Side-chain substitutions in a minibinder against a bacterial ABC transporter ATP-binding protein

The target, the ATP-binding protein of a bacterial ABC transporter, has this sequence: MQDIVMHALCKSFGEKSVLRNVSGTLAAGCITGLMAPSGAGKTTLLRILMGLEQADSGRIDGLDGLRLSAVFQEDRLCDQLDGVSNLRLVTPSLSRAEVRNALEAVGLADCIGQPTRELSGGQRRRVAILRGLLADYDLLILDEPFKGLDRETKQLVIEDTQRRCMGKTVLLVTHDPTELDALGVTELLTGLE

The starting design is a minibinder of 63 residues: QESREEKSEKILIKMFRIYERLVEEGKLTEKVKRLYQRYFFKFAFGGIELTEENLEEFKKAAR

Predicted starting complex, target first:
Amino acid sequence: MQDIVMHALCKSFGEKSVLRNVSGTLAAGCITGLMAPSGAGKTTLLRILMGLEQADSGRIDGLDGLRLSAVFQEDRLCDQLDGVSNLRLVTPSLSRAEVRNALEAVGLADCIGQPTRELSGGQRRRVAILRGLLADYDLLILDEPFKGLDRETKQLVIEDTQRRCMGKTVLLVTHDPTELDALGVTELLTGLE
Amino acid sequence: QESREEKSEKILIKMFRIYERLVEEGKLTEKVKRLYQRYFFKFAFGGIELTEENLEEFKKAAR
């Protein structure tokens, strides 16, 4: 796994310039933090990294051929499936028992059998986080993953996330510096301002 | 009536059932894996609909 290096990324939509000469490095095997204000082009950058959008100019080295996983700011689960099945969408090779154990580790033992549409916002958030963490990936993108979780639940989920992200290449987008501290993040991506 | 999101879920689940079968049979190719991941990201990112044309592309790649 090599570093992922962004070189002078630019992106506009009509008259609106969204990314202006954005450069930076995601260090291999580390969690890199991004603390960008609303409207700084964060979503566009993440879409470019995920291959859902193309930059107008610039390039990214070290991204080709990587397996990607992501946790998005919104919880896009399949409401027709339960939590176990939602997790298996990204890693069908894990046994149902392994998936159930992962749900239990983040405090979802009591609702494993419930349809996803019946889960609270915080329960759905934890399912979405695990879906991202359990995938087979080289780069993980976490877009404000812990937003909306109460303090005790957030601590539980951060501890599980830290363990699962050990030695992994991760981009963590957050507005909360305590999340950076809790995950031991020492690298920051600074090019969006 | 069925929303665009409900249609996209059904399409993703159909893709997943094919994907799951290929994994179980040991026949998953890198091409199919990456195409599935791309469609999964389109679904999971939100606001992007999956179409029957997307499903047919996936089925062809999975043959």

The site mixes nonpolar patches with charged side chains. The binder's first helix lies against the target's Cys78 to Leu81 loop and against Arg88, Leu89 and Pro92. Its second helix sets aromatic rings on target Met50, Leu52, Leu68, Phe72 and Val90. All structures and all gains or losses in binding described here are computed, and none has been checked by experiment.

The first round takes the starting design as its baseline and puts tyrosine in place of Glu9, methionine in place of Phe40 and tryptophan in place of Phe45. Computed binding goes down. In the first helix, Tyr9 keeps target Cys78 but loses the hydrogen bonds to Asp79 and Gln80. In the second, Met40 trades target Arg131 for Leu89, and Trp45 leaves target Met50 while hydrogen bonding to Ala70 and Arg76. The lost glutamate bonds may matter, but the three effects cannot be separated.

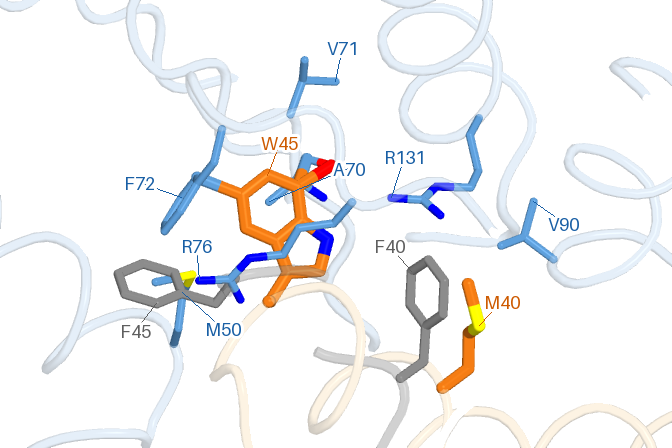
Tryptophan at binder position 45 and methionine at 40 near target Phe72 and Val90, with old side chains gray, new ones orange and target residues blue. The close-ups each come from a single predicted structure, whose polar contacts are dashed; the description keeps to bonds found in a majority of the models.

The second round puts glutamate in place of Gln37, in the second helix, and the design ranks better. The glutamine only grazes target Asp136, whereas the glutamate forms a salt bridge with target Arg67. That attraction apparently outweighs the repulsion from Asp136. Glu37 joins the baseline.

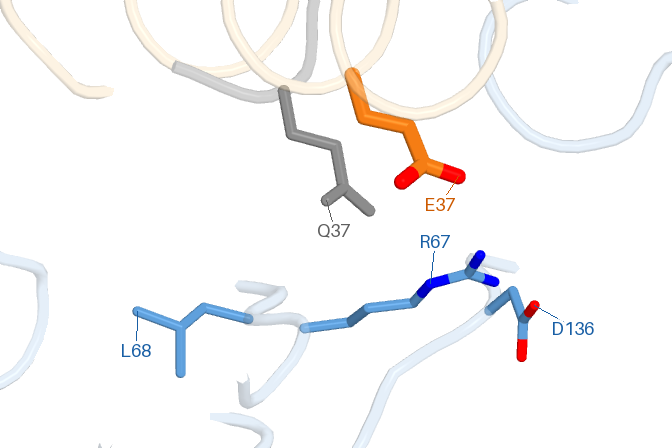
Glutamate at binder position 37, with target Arg67, Leu68 and Asp136.

Next come tyrosine in place of Glu30, asparagine in place of Phe43 and serine in place of Glu49. The result is expected to be a much weaker binder. Position 30 loses its salt bridge to target Arg67, and loop position 49 its bridge to target Arg76. Asn43 makes a backbone hydrogen bond to that same Arg76, but a small amide probably cannot replace a ring resting on target Arg76 and Cys78.

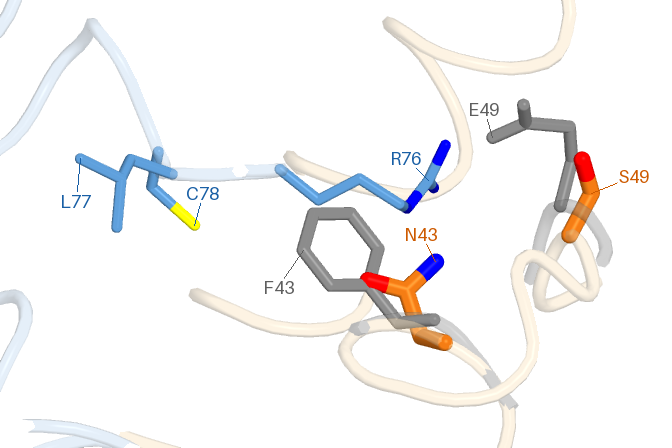
Asparagine at binder position 43 and serine at 49, with target Arg76 to Cys78.

With methionine in place of Phe16, proline in place of Ala44 and histidine in place of Phe45, computed binding falls sharply. The binder shifts on the target. Met16 retains target Leu89 but not Arg88 or Pro92, and His45 exchanges target Met50, Ala70 and Phe72 for Leu52. Proline, which lacks a backbone amide hydrogen, may also distort the second helix.

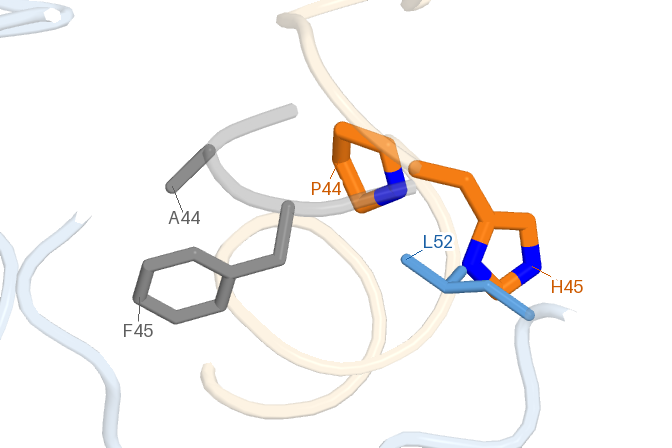
Histidine at binder position 45 and proline at 44 near target Leu52, with the old binder laid onto the new pose.

Round five tries lysine in place of Glu9, histidine in place of Lys10 and tyrosine in place of Gly46. It ranks far worse. The new contacts look attractive: Lys9 pairs with target Asp79, and Tyr46 lies on target Met50 and Leu52, while His10 stays peripheral. However, position 9 loses its hydrogen bond to target Gln80, Phe43 leaves target Cys78, and Glu49 parts from target Arg76. These losses may outweigh the gains.

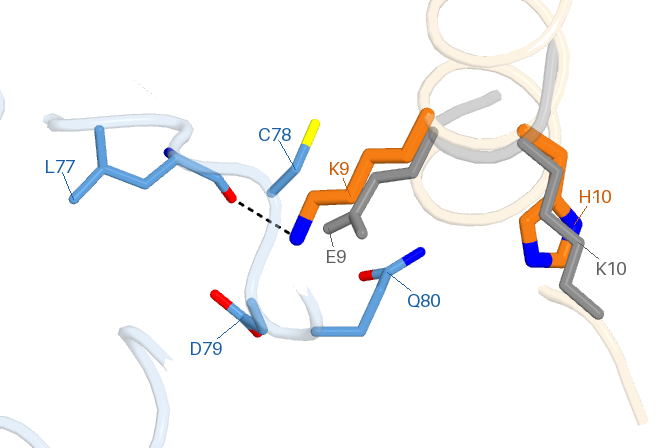
Lysine at binder position 9 and histidine at 10, with target Leu77 to Gln80.

Histidine in place of Leu12, tried alone, is computed to be highly unfavorable. The leucine, in the first helix, only brushes the target. Histidine rests on target Leu89, yet binder Phe43 and Glu49 lose their contacts in the target's Arg76 to Cys78 stretch. A plausible inference is that the nonpolar leucine helps position the residues that do the binding.

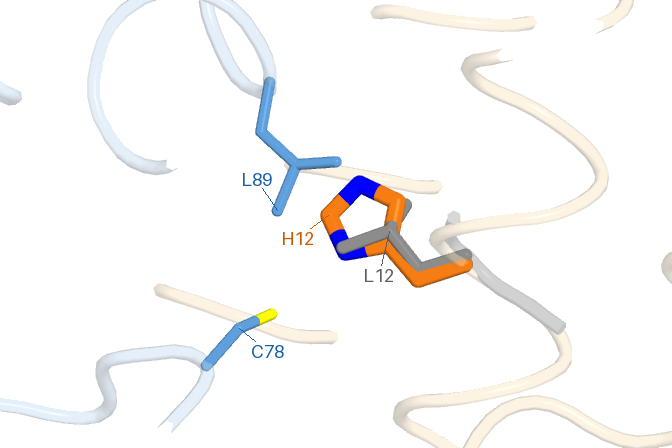
Histidine at binder position 12, with target Cys78 and Leu89.

Aspartate in place of Glu9 leaves computed binding about the same. The shorter acid still touches target Cys78 and bonds to the Asp79 backbone, and it swaps the hydrogen bond to target Gln80 for a salt bridge with Arg76. The exchange appears even, and the baseline keeps Glu9.

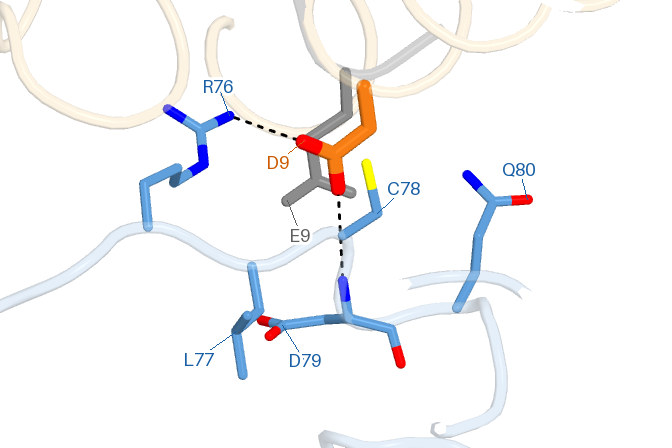
Aspartate at binder position 9, with target Arg76 to Gln80.

Round eight puts tyrosine in place of Glu30 and isoleucine in place of both Tyr36 and Phe41, all in the second helix. By the model, this design is much less likely to bind. Position 30 again loses target Arg67, and Ile36 has no hydroxyl to offer the backbone of target Leu89. Ile41 touches target Leu52 and Leu68 but gives up Met50. Any of these could contribute, as could the loss of binder Glu49's salt bridge.

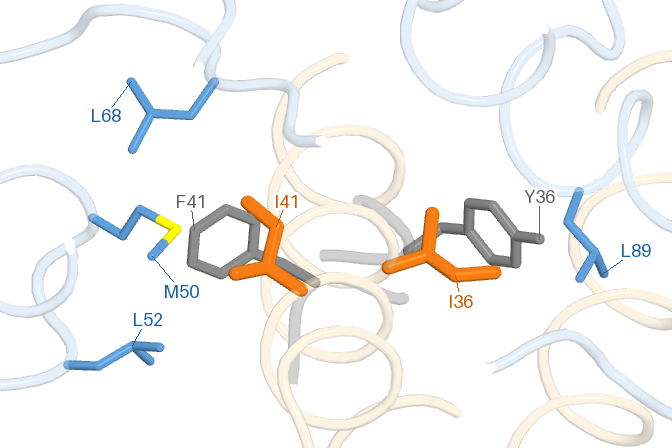
Isoleucine at binder positions 41 and 36, with target Met50, Leu52, Leu68 and Leu89.

With tyrosine in place of Val23, in the first helix, the ranking is essentially unchanged. Valine makes no lasting contact, while the longer tyrosine reaches target Pro92 and Ser93. Extra contact here seems to add little, and Val23 stays.

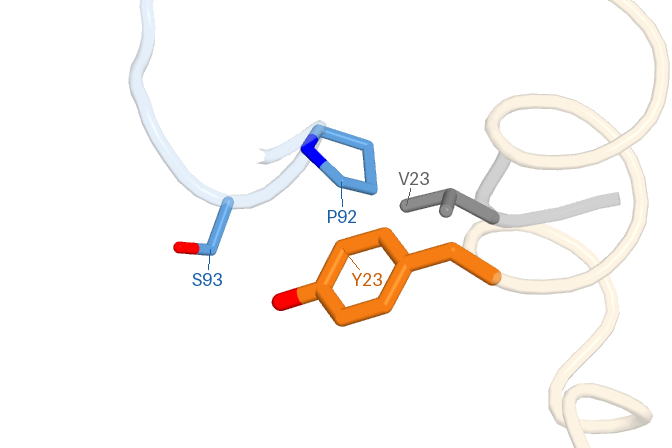
Tyrosine at binder position 23, with target Pro92 and Ser93.

Round ten combines lysine in place of Arg34, leucine in place of Phe43 and alanine in place of Gly46. Computed binding drops steeply. Ala46 gains target Leu52, but Lys34 lets go of target Arg67, Leu43 misses target Arg76 and Cys78, and binder Glu49 loses its salt bridge. Being nonpolar may not be enough at position 43, where a flat ring offers more reach and surface.

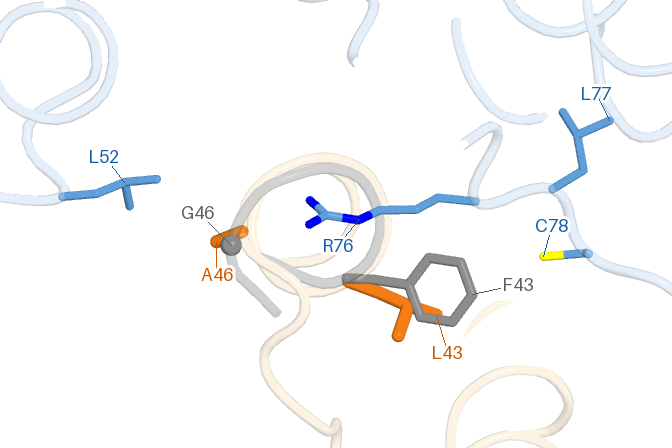
Leucine at binder position 43 and alanine at 46, with target Leu52, Arg76 and Cys78.

Round eleven combines arginine in place of Lys33, methionine in place of Phe40 and glutamate in place of Phe45. The design is expected to be a stronger binder. Glu45 gives up target Met50 and Ala70 but forms a salt bridge with Arg47 and lies against Leu52 and Phe72. Binder Phe41 meanwhile spreads onto target Ala70 and Phe72. Met40 preserves the contacts with target Leu89, Val90 and Arg131, and Arg33 stays on target Arg67 while losing the bridge to Asp136. The new charge pair is a plausible source of the gain, though no variant isolates it. All three substitutions enter the baseline.

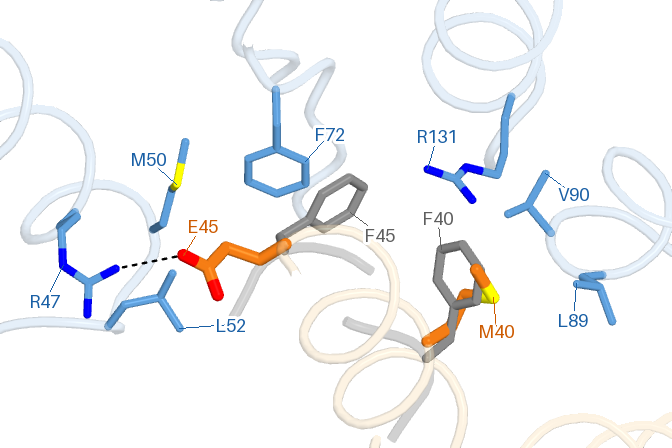
Glutamate at binder position 45 and methionine at 40, with target Arg47, Phe72, Val90 and Arg131.

Histidine in place of Leu12, isoleucine in place of Ala44 and lysine in place of Glu49 together rank far worse. Lys49 faces target Arg76 with a like charge where there was a salt bridge. Position 44 moves from target Phe72 to Val90 and Arg131, perhaps crowding binder Met40, which loses its contact with that arginine. His12 again touches target Leu89, and it was costly alone on the earlier baseline.

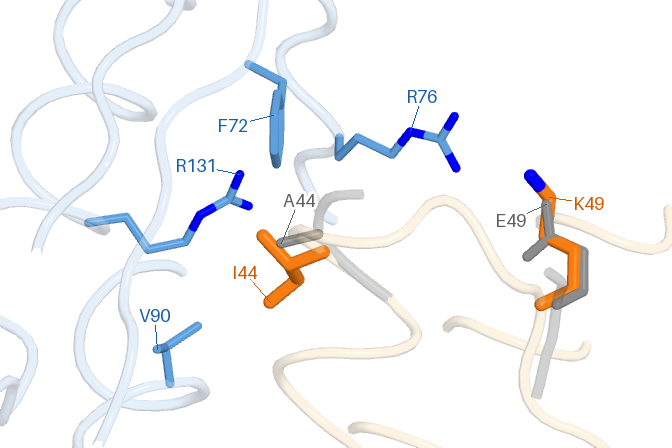
Isoleucine at binder position 44 and lysine at 49, with target Phe72, Arg76, Val90 and Arg131.

Alanine in place of Glu20, in the first helix, is computed to be roughly neutral. The salt bridge with target Arg88 disappears, as does the one between binder Glu37 and target Arg67. New contacts may compensate: Ala20 and Val23 settle on target Pro92, and Glu37 bonds to the backbone of target Leu68. The baseline keeps Glu20.

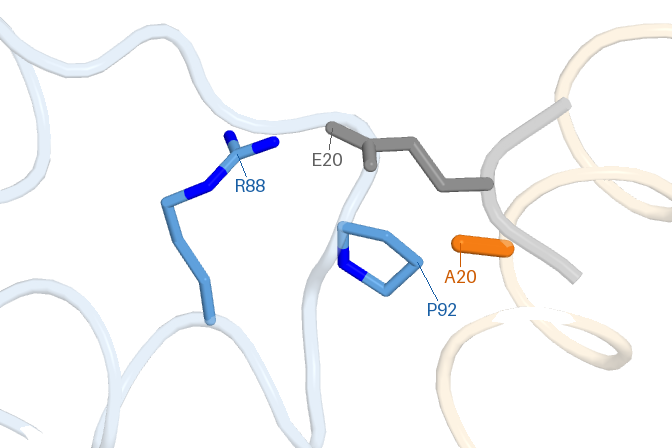
Alanine at binder position 20, with target Arg88 and Pro92.

Lysine in place of Gly47, in the loop after the second helix, ranks about level with the baseline and is not kept. The glycine has no stable contact, and the lysine only skims target Arg47. Binder Arg38 and Lys42 pick up target Gly51 and Leu52, respectively, without evident benefit.

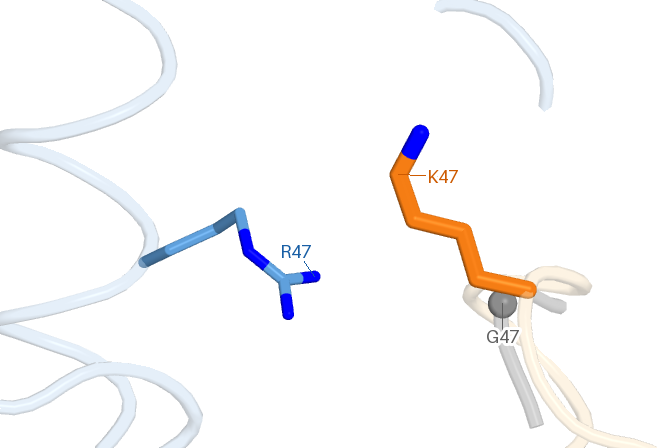
Lysine at binder position 47, with target Arg47.

Histidine in place of Gly46, in the same loop, lowers computed binding. The glycine lightly touches target Arg76, and the histidine finds no steady partner, so the contacts explain little. The loop may need a backbone shape that glycine adopts more easily.

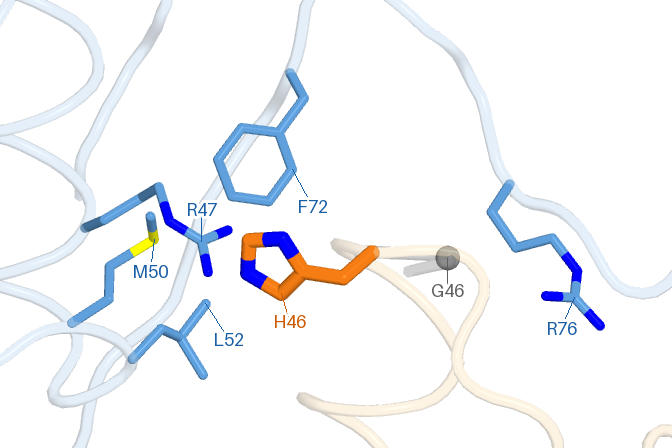
Histidine at binder position 46, with target Arg47, Phe72 and Arg76.

Arginine in place of Lys60 makes no appreciable difference to the ranking. Neither side chain engages the target from this position in the third helix, and the charge is conserved. Lys60 stays.

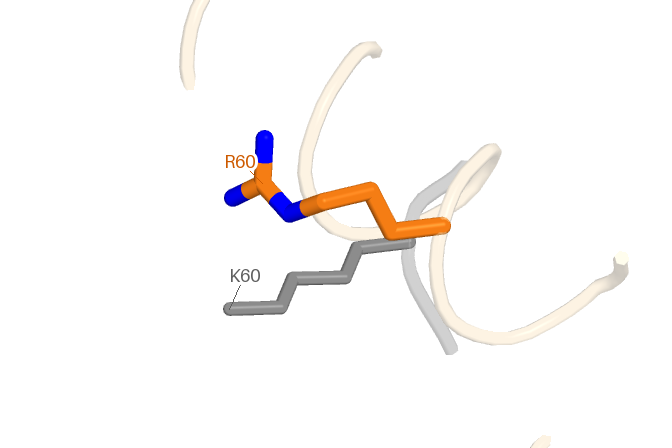
Arginine at binder position 60, with no target residue near enough to draw.

Round seventeen puts tryptophan in place of Tyr36, tyrosine in place of Phe41 and leucine in place of Glu45. The model makes binding much less likely. Trp36 still bonds to the backbone of target Leu89. Tyr41 gains a hydrogen bond to target Ser69 but loses Leu52, Ala70 and Phe72, suggesting that its hydroxyl displaces the ring. Leu45 keeps the nonpolar contacts but cannot pair with target Arg47. Binder Glu9 and Phe16 also lose contacts, so the cause may be shared.

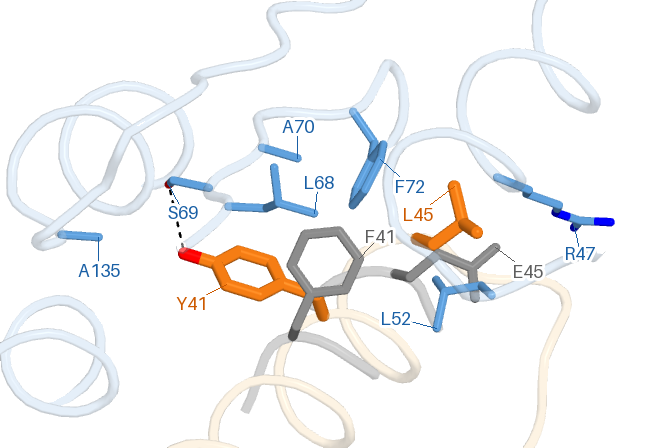
Tyrosine at binder position 41 and leucine at 45, with target Arg47, Leu52, Ser69 and Phe72.

The best design is the baseline from round eleven, carrying Arg33, Glu37, Met40 and Glu45. It ranks far better than the start, and its interface is predicted with confidence.

Its sequence is: QESREEKSEKILIKMFRIYERLVEEGKLTEKVRRLYERYMFKFAEGGIELTEENLEEFKKAAR

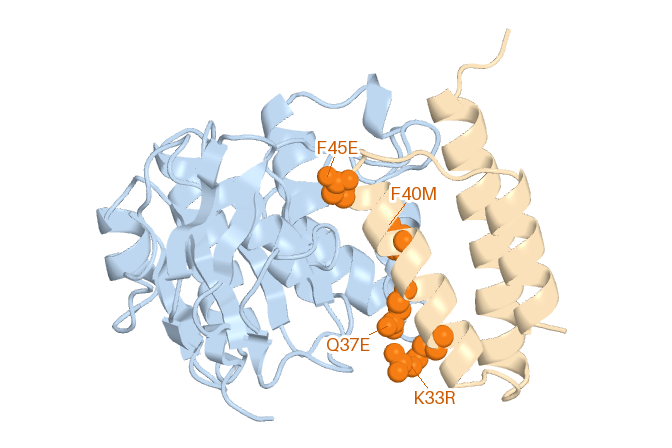
The final complex, with the target pale blue, the binder pale orange and the substituted side chains as orange spheres.

The predictions favor a binder with a nonpolar center and acids facing the target's arginines: Glu37 at target Arg67, Glu45 at target Arg47 and Glu49 at target Arg76. Of these, only Glu37 has its benefit isolated. The center rests on binder Phe16, Phe41 and Phe43, with methionine or phenylalanine at 40 and a hydrogen bond donor such as Tyr36 facing the backbone of target Leu89. Either acid serves at binder position 9, and positions 20, 23, 47 and 60 tolerate the substitutions tried.

The predictions also favor keeping binder Leu12 and Gly46, although both scarcely meet the target. On the weaker evidence of combined substitutions, they argue against lysine at binder position 9 or 49, proline or a bulky branched residue at 44, and replacing the phenylalanines at 16, 41 and 43.